A leucine lay in the middle of the site, on a strand of the target, an acylphosphatase from a Vulcanimicrobiota bacterium. The starting binder, a 126-residue nanobody, met both its backbone and its side chain. All structures and binding effects here were inferred by computation, not measured.

Target sequence: MRERRNVRIRGGVQGVFFRATVRRIASRYDVHGFVRNVGTDVVEIEAEGAAEVVNAFIADVLAHPPPGARIDDLRSEAVAVLRETGFCVKADLRMRAGE

Starting nanobody: EVQLQASGGGLVQAGGSLRLSCAASGRTFGIVQMAWFRQAPGKEREFVTAIQWGSGTTSYTDSVKGRFTISRDNAKNTVYLEMNSLKPEDTAVYYCATFWRRYDPEKDITYIKRYWGQGTQVTVSS

Predicted structure:
């Protein structure tokens, strides 16, 4: 069954080639979606595919962080399937300070 | 909750070996990864190695590849760090850490959080 998960990884995960690492890992799986930075300390991944494949992909990301990365926590939730193809790095999503 | 108890640290000469252990107790069924981190004086805590609880897949930071080996004893909920060819640069407090998973069925959200054990000192003399 096809599913899509939104995953947010918090920690020292920006400025350490984390998105590039996620993109490289994704190329070994039949997963579609994106990775991007959010704010100053989050990497967001959306991954769509067979449930077992999505789970294996995320586990691989947790197992092989790039040098210098620190993962403090992760939140994963199901989101609507979009039937996307490909896996890309998206532009950063800024969080407005002081709003 | 899960509790982590690290042990096996000590003083060793360069080129020597040590074996660290980390025993997990409490709600160990939530463990998805066990890992070792280290912190040298005046530096940030850094990743050393991890093992995935289910698959046994391992990963290592570049500076320890070929010298350190992480392993697991499933029966004892314990992970080990075999450290060989030790260098003065390996001197640090070594921390055992876990990723622990909780599922909220009301929201269909999975949370994974890192928990830390107490450190054990490793000192490598030249």
């Amino acid at each position: 069954m096809r599913e899509r998960r939104n995953v947010r990884i918090r920690g020292g995960v920006q400025g350490v080639f984390f998105r590039a690492t996620v993109r490289r890992i994704a190329s070994r799986y039949d997963v579609h979606g994106f990775v991007r930075n959010v704010g100053t300390d989050v990497v967001e991944i959306e991954a769509e595919g067979a449930a077992e494949v999505v789970n294996a992909f995320i586990a691989d990301v947790l197992a092989h962080p790039p040098p210098g990365a620190r993962i403090d926590d992760l939140r994963s939730e199901a989101v609507a399937v979009l039937r996307e193809t490909g896996f890309c790095v998206k532009a950063d999503l800024r969080m407005r300070a002081g709003e | 909750e899960v509790q982590l108890q690290a042990s096996g640290g000590g003083l060793v000469q360069a080129g020597g070996s040590l074996r660290l252990s980390c025993a997990a107790s409490g709600r160990t069924f939530g463990i998805v990864q066990m890992a070792w981190f280290r912190q040298a004086p005046g530096k940030e805590r850094e990743f050393v190695t991890a093992i995935q609880w289910g698959s046994g897949t391992t990963s290592y930071t570049d500076s320890v590849k070929g010298r350190f080996t992480i392993s697991r004893d499933n029966a004892k909920n314990t992970v080990y760090l075999e450290m060989n060819s030790l260098k003065p640069e390996d001197t640090a407090v070594y921390y055992c850490a876990t990723f622990w998973r909780r599922y909220d069925p009301e929201k269909d959200i999975t949370y994974i959080k890192r928990y830390w054990g107490q450190g054990t000192q490793v000192t490598v003399s030249s």

Numbering ran sequentially along each chain, with no antibody scheme. The binder's CDR3 loop followed the target strand, with T110, I112 and R114 pairing backbone to backbone with target S76, L74 (the central leucine) and D72. Binder Q33, Q52, S59 and F99 met a neighbouring target helix at L62 and A63. Each candidate was built on the template, the best design so far.

## Candidate 1

Here S59T, I109L and R114Y sharply lowered predicted binding. In the template, binder S59 and R114 hydrogen-bonded to the target backbone at A63 and I71, while binder I109 rested on target R75 and E77. The candidate could not be placed reliably, leaving it unclear which contact suffered.

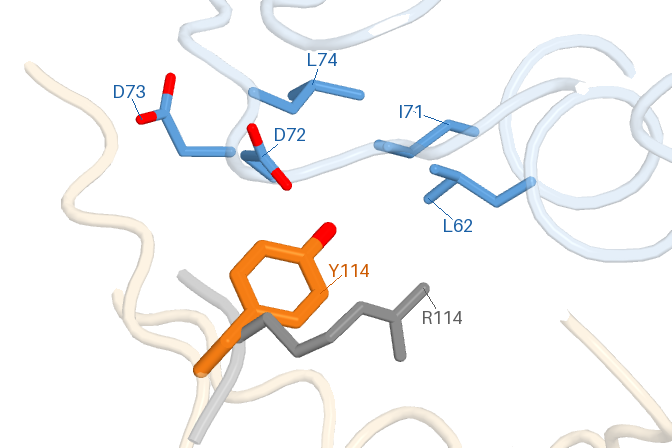
R114Y overlaid on the template's pose, with the old side chain gray, the new one orange and target residues, including I71 and D72, blue. Throughout, dashed lines are the polar contacts of just the one model drawn; only those that persist from model to model count as bonds in the text.

## Candidate 2

When S59D and T110R were applied, contact with the target was expected to weaken greatly. No dependable pose emerged. Aspartate could not donate a hydrogen bond to target A63 as serine could, and the new arginine may have been repelled by target R5.

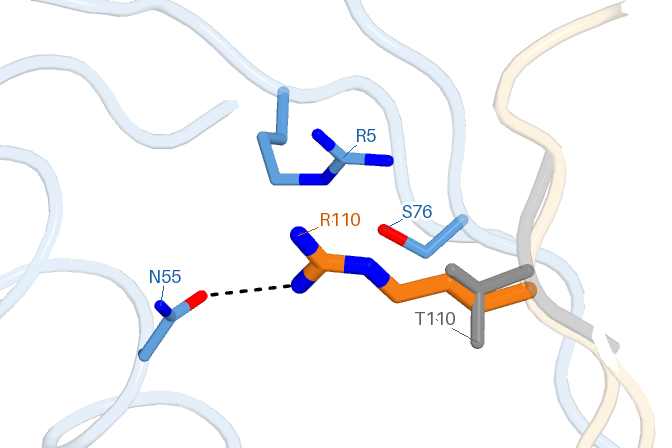
T110R beside target R5, N55 and S76.

## Candidate 3

The T58H, S59M and I112W variant was predicted to bind far more weakly than the template. Binder T58 had only grazed target H64, so the likelier causes were the lost serine hydroxyl and a bulky indole against target L74. The modelled placement was too uncertain to confirm either.

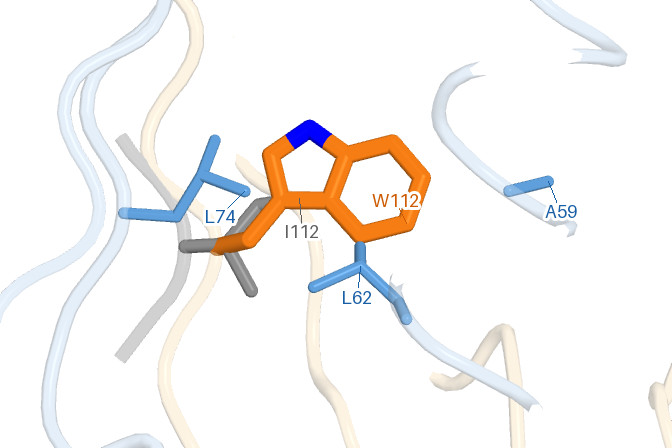
I112W with target A59, L62 and L74.

## Candidate 4

Bottom line on D108A, T110H and Y111I: poorer predicted binding, with no settled pose. Binder Y111 had lain against target R75, and aromatic rings often make good partners for arginine. Losing the ring could have mattered, as could the two changes near target S76.

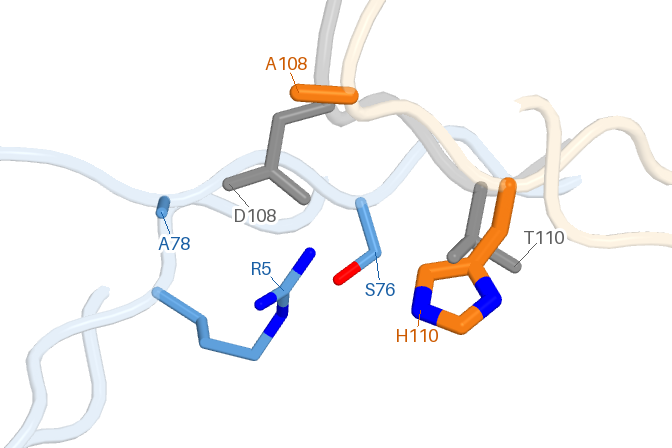
T110H and D108A overlaid on the template's pose near target R5, S76 and A78.

## Candidate 5

Q33M, D108F and Y111H yielded a binder computed to grip the target less firmly than the template. Methionine could not reproduce the glutamine's hydrogen bond to the backbone of target L62, and histidine offered target R75 a smaller ring. Without a trustworthy pose, both explanations stayed tentative.

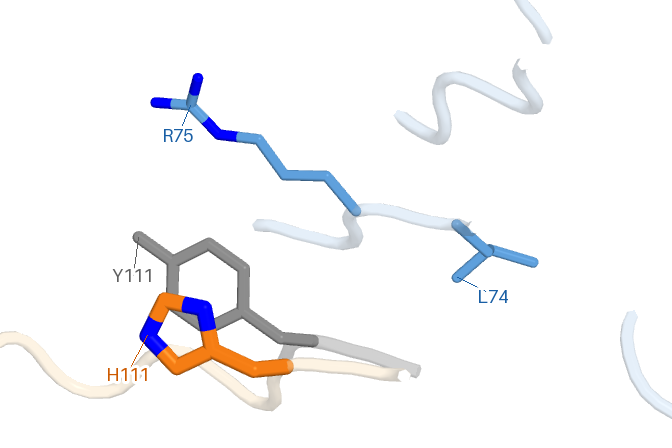
Y111H superimposed on the template's pose beside target L74 and R75.

## Candidate 6

Here S59R and I112N lowered modelled binding steeply and left the binder's position unresolved. Asparagine put a polar amide where isoleucine had made hydrophobic contact with target L74. Arginine was perhaps too long to replace the serine's bond to target A63.

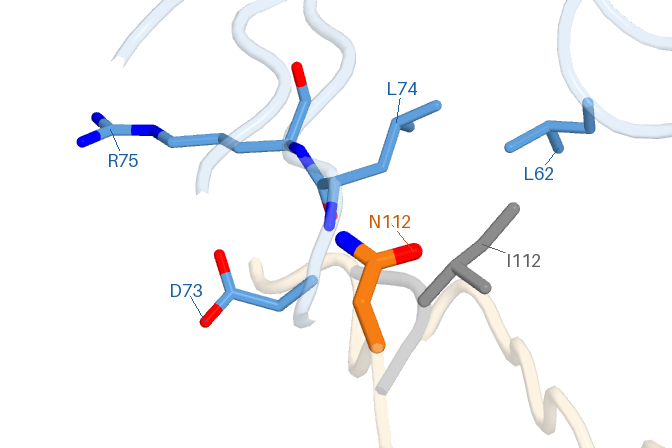
I112N laid onto the template's pose near target L62 and L74.

## Candidate 7

With Q52M and F99W applied, binding was expected to weaken. Binder Q52 had touched target A63, and binder F99 had leaned on target L62 and I71. Tryptophan may have crowded that hydrophobic patch, though no reliable structure was available to check.

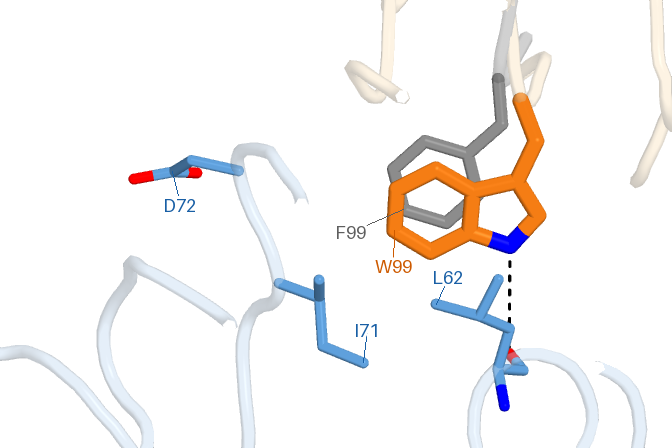
F99W with target L62, I71 and D72.

## Candidate 8

The I109A and I112Y variant showed predicted binding on par with the template. The alanine kept contact with target E77 but lost R75. The tyrosine preserved both packing and backbone pairing with target L74 and also reached L62.

Elsewhere, binder D108 engaged target R5 and A78, while binder Q33 lost its bond to the helix. Gains and losses apparently cancelled, and the starting design remained the template.

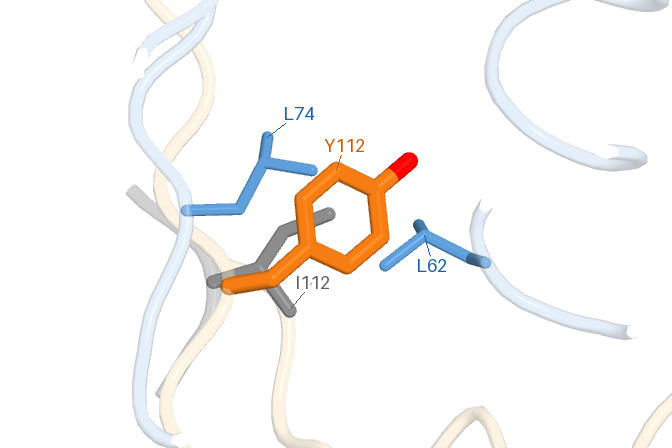
I112Y beside target L62 and L74.

## Candidate 9

The bottom line on Q52F and Y111M was poorer computed binding. A rigid phenyl ring may have fitted badly against target A63, and methionine removed the aromatic face next to target R75. The new contacts could not be established.

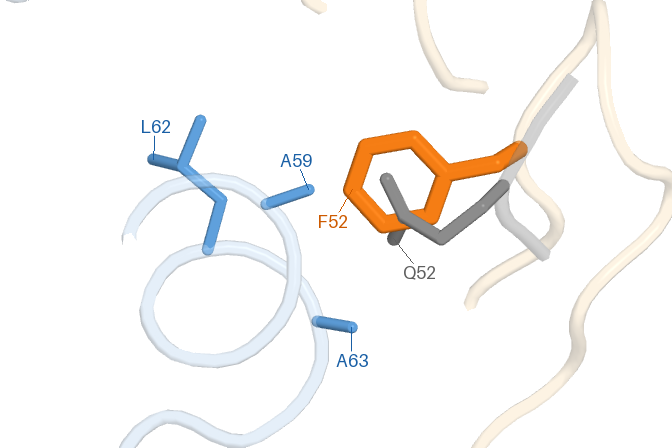
Q52F with target A59, L62 and A63.

## Candidate 10

E106A and T110I yielded a binder predicted to grip more firmly than the template. Binder position 106 had no consistent target contact before or after, and the isoleucine kept the backbone bond to target S76. The gains appeared nearby: binder D108 formed a salt bridge and a backbone hydrogen bond with target R5, and binder R114 settled against target D72.

The pair may have adjusted how CDR3 sat, although neither mutation was tested alone. Both entered the template.

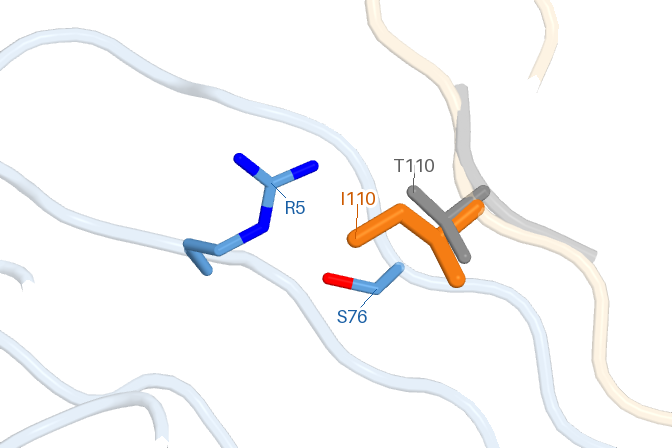
T110I beside target R5 and S76.

## Candidate 11

Here S59H and I109T lowered predicted binding. The histidine touched target A63 and hydrogen-bonded to H64, but gave up the serine's bond to the backbone. The threonine retained target E77 and lost R75. New contacts between binder D108 and target A78 apparently did not compensate.

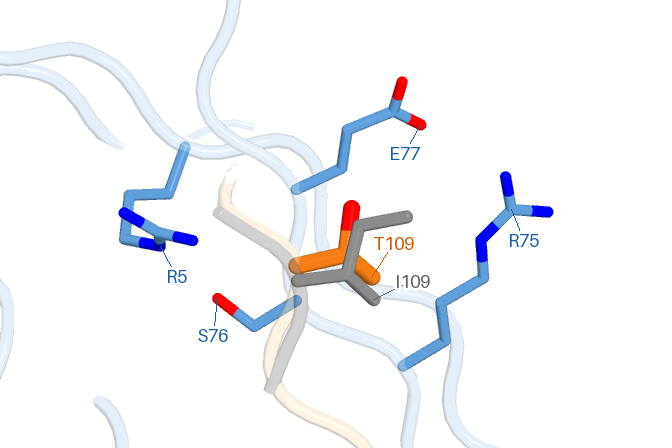
I109T with target R75, S76 and E77.

## Candidate 12

When D108K and I109N were applied, the hold on the target was expected to weaken severely. Lysine replaced the salt-bridge partner of target R5 with a like charge, and asparagine removed a hydrophobic surface from target R75 and E77. Either could have explained the lack of a credible pose.

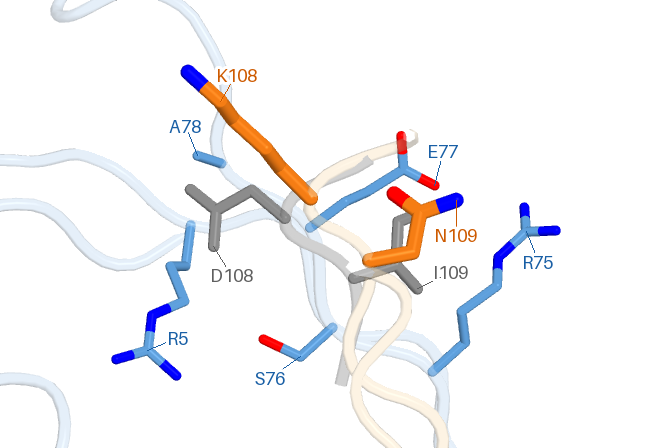
I109N and D108K near target R5, R75, E77 and A78.

## Candidate 13

The I110V, I112R and K113R variant was computed to bind much more weakly than the template, with no clear docking position. Two mutations were conservative, at binder residues that had met target S76 and D73. I112R brought a charge against hydrophobic target L74, making it a plausible but unproven cause.

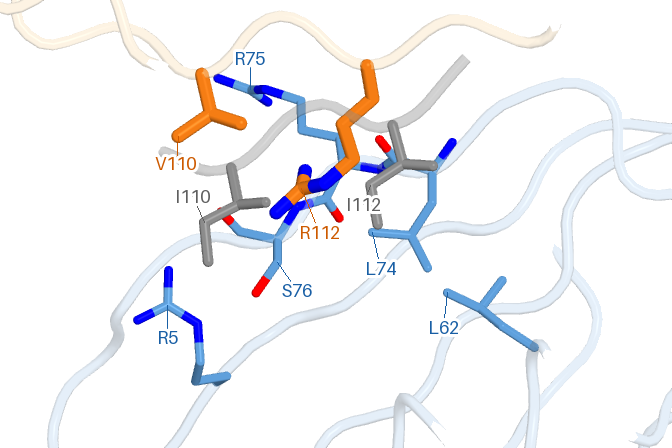
I112R and I110V overlaid on the template's pose near target L62, L74 and S76.

## Candidate 14

Bottom line on Q52M, F99L and D108N: greatly improved predicted binding. The methionine reached target L62 as well as A63, while the leucine only brushed target L62 and I71. The asparagine gave up the salt bridge but kept its backbone bond to target R5 and rested on A78. Binder framework residue F37 met target R70, and binder K113 eased off target D73.

Q52M had accompanied a loss when paired with F99W, which suggested that a smaller residue at binder position 99 helped the surfaces fit. No candidate isolated that effect. All three mutations were carried forward.

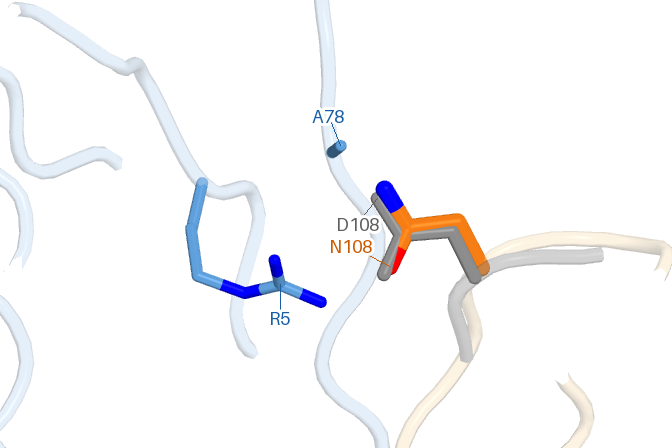
D108N beside target R5 and A78.

## Candidate 15

Y111W and I112W yielded a binder modelled to grip far less firmly than the template. The original side chains had fitted against target R75 and L74. Two adjacent indoles may have been too bulky for the strands to pair, but the resulting geometry was uncertain.

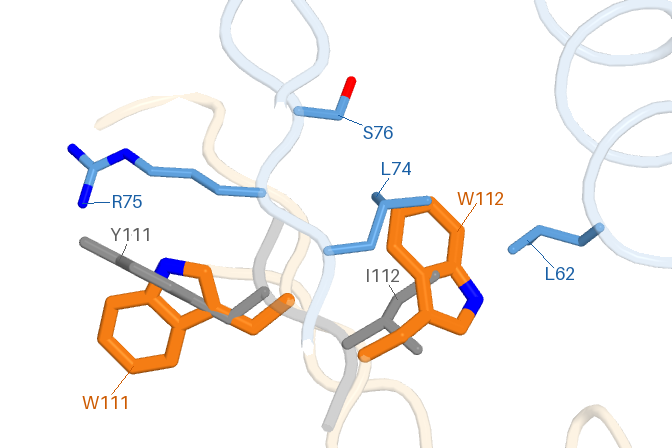
I112W and Y111W with target L62, L74 and R75.

## Candidate 16

Here N108Y, I110Q and Y111I lowered computed binding. The tyrosine paired with the backbone of target A78 but lost the packing there and the bond to target R5. The glutamine still paired with target S76, the isoleucine still touched target R75, and binder K113 regained target D73. With so much preserved, the contacts explained the decline only in part.

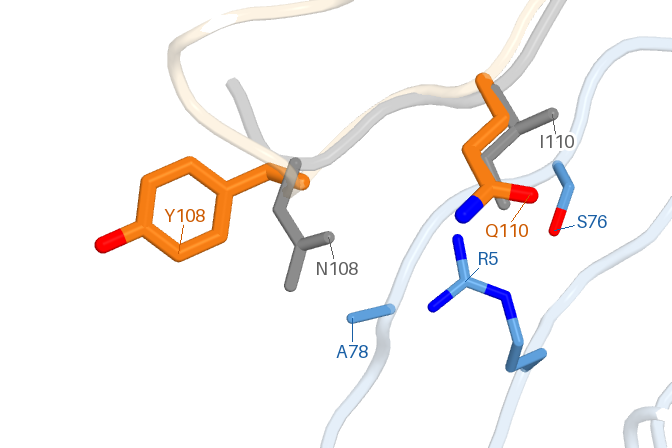
N108Y and I110Q near target R5, S76 and A78.

## Candidate 17

Once Y111W and R114N were applied, binding was expected to weaken markedly, and no pose was convincing. Binder R114 had lain against acidic target D72 and bonded to the backbone of target I71, a reach that asparagine probably lacked. The larger ring beside target R75 could also have contributed.

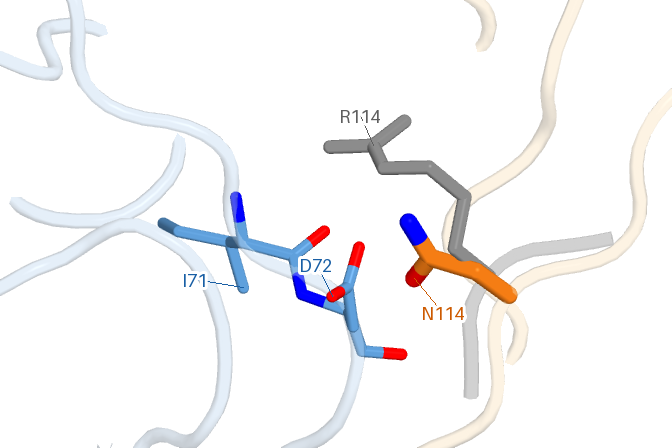
R114N superimposed on the template's pose beside target I71 and D72.

## Candidate 18

The L99I, I110V and I112V variant was predicted to bind far more weakly than the template. Each valine removed just one carbon, possibly loosening the fit along target L74 and S76, while L99I moved a branch point near target L62. Without a secure pose, so large a loss went mostly unexplained.

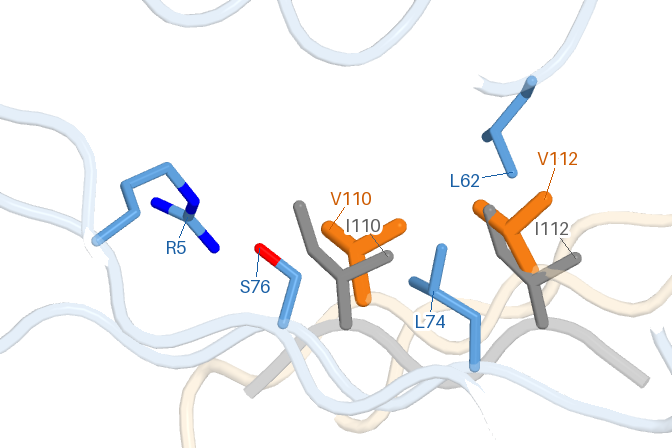
I112V and I110V with target R5, L62, L74 and S76.

## Candidate 19

The bottom line on F29S, T57V and K113R was improved predicted binding. Binder position 29 made no lasting target contact either way. The valine skimmed target A63 in addition to H64, and the arginine, like the lysine, only grazed target D72 and D73. These contacts did not account for the gain. All three mutations were kept.

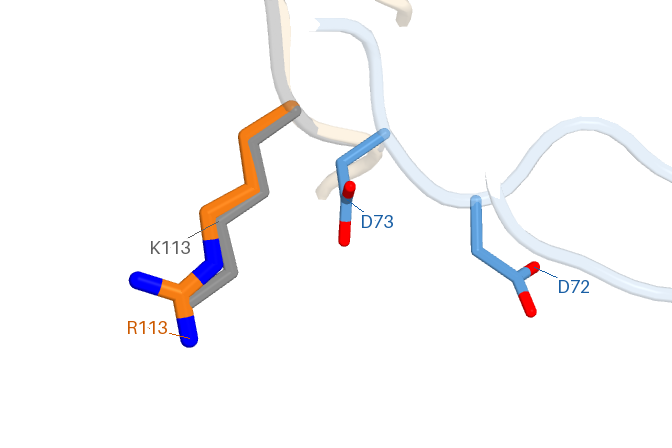
K113R beside target D72 and D73.

## What the predictions favored

Candidate 19 was the best design overall, with a confidently modelled interface and far better predicted binding than the start. It carried F29S, Q52M, T57V, F99L, E106A, D108N, T110I and K113R.

Final nanobody: EVQLQASGGGLVQAGGSLRLSCAASGRTSGIVQMAWFRQAPGKEREFVTAIMWGSGVTSYTDSVKGRFTISRDNAKNTVYLEMNSLKPEDTAVYYCATLWRRYDPAKNIIYIRRYWGQGTQVTVSS

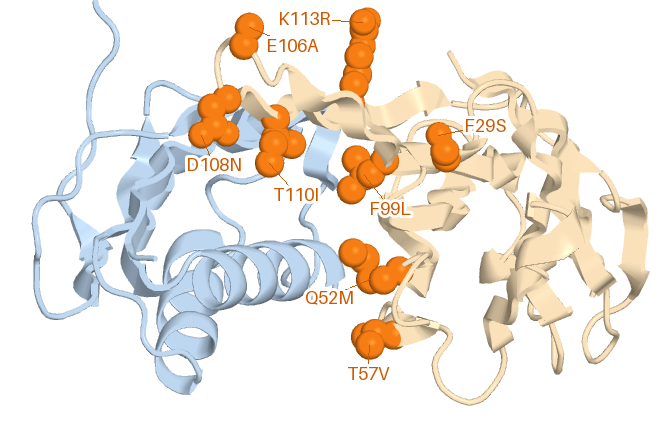
The final complex, with the target pale blue, the binder pale orange and the side chains that differ from the start as orange spheres.

Because mutations always came in groups, the preferences at single positions remained inferences. The predictions favored a CDR3 whose backbone paired with target S76, L74 and D72 through binder positions 110, 112 and 114. Its preferred side chains were isoleucine at 109 and 110, tyrosine at 111 against target R75, isoleucine at 112 against target L74 (with tyrosine apparently tolerated), and arginine at 114 against target D72. Asparagine or aspartate at binder position 108 suited target R5.

At the target helix, the predictions favored hydrogen bonds from binder Q33 and S59 to the backbone, together with a flexible methionine at 52 and a modest leucine at 99 of the binder. Framework F37 added contact with target R70. The changes to avoid in the binder, each seen only in candidates predicted to bind worse, were replacement of S59, Y111 or R114, lysine or an aromatic ring at 108, tryptophan at 99, and asparagine, arginine, valine or tryptophan at 112.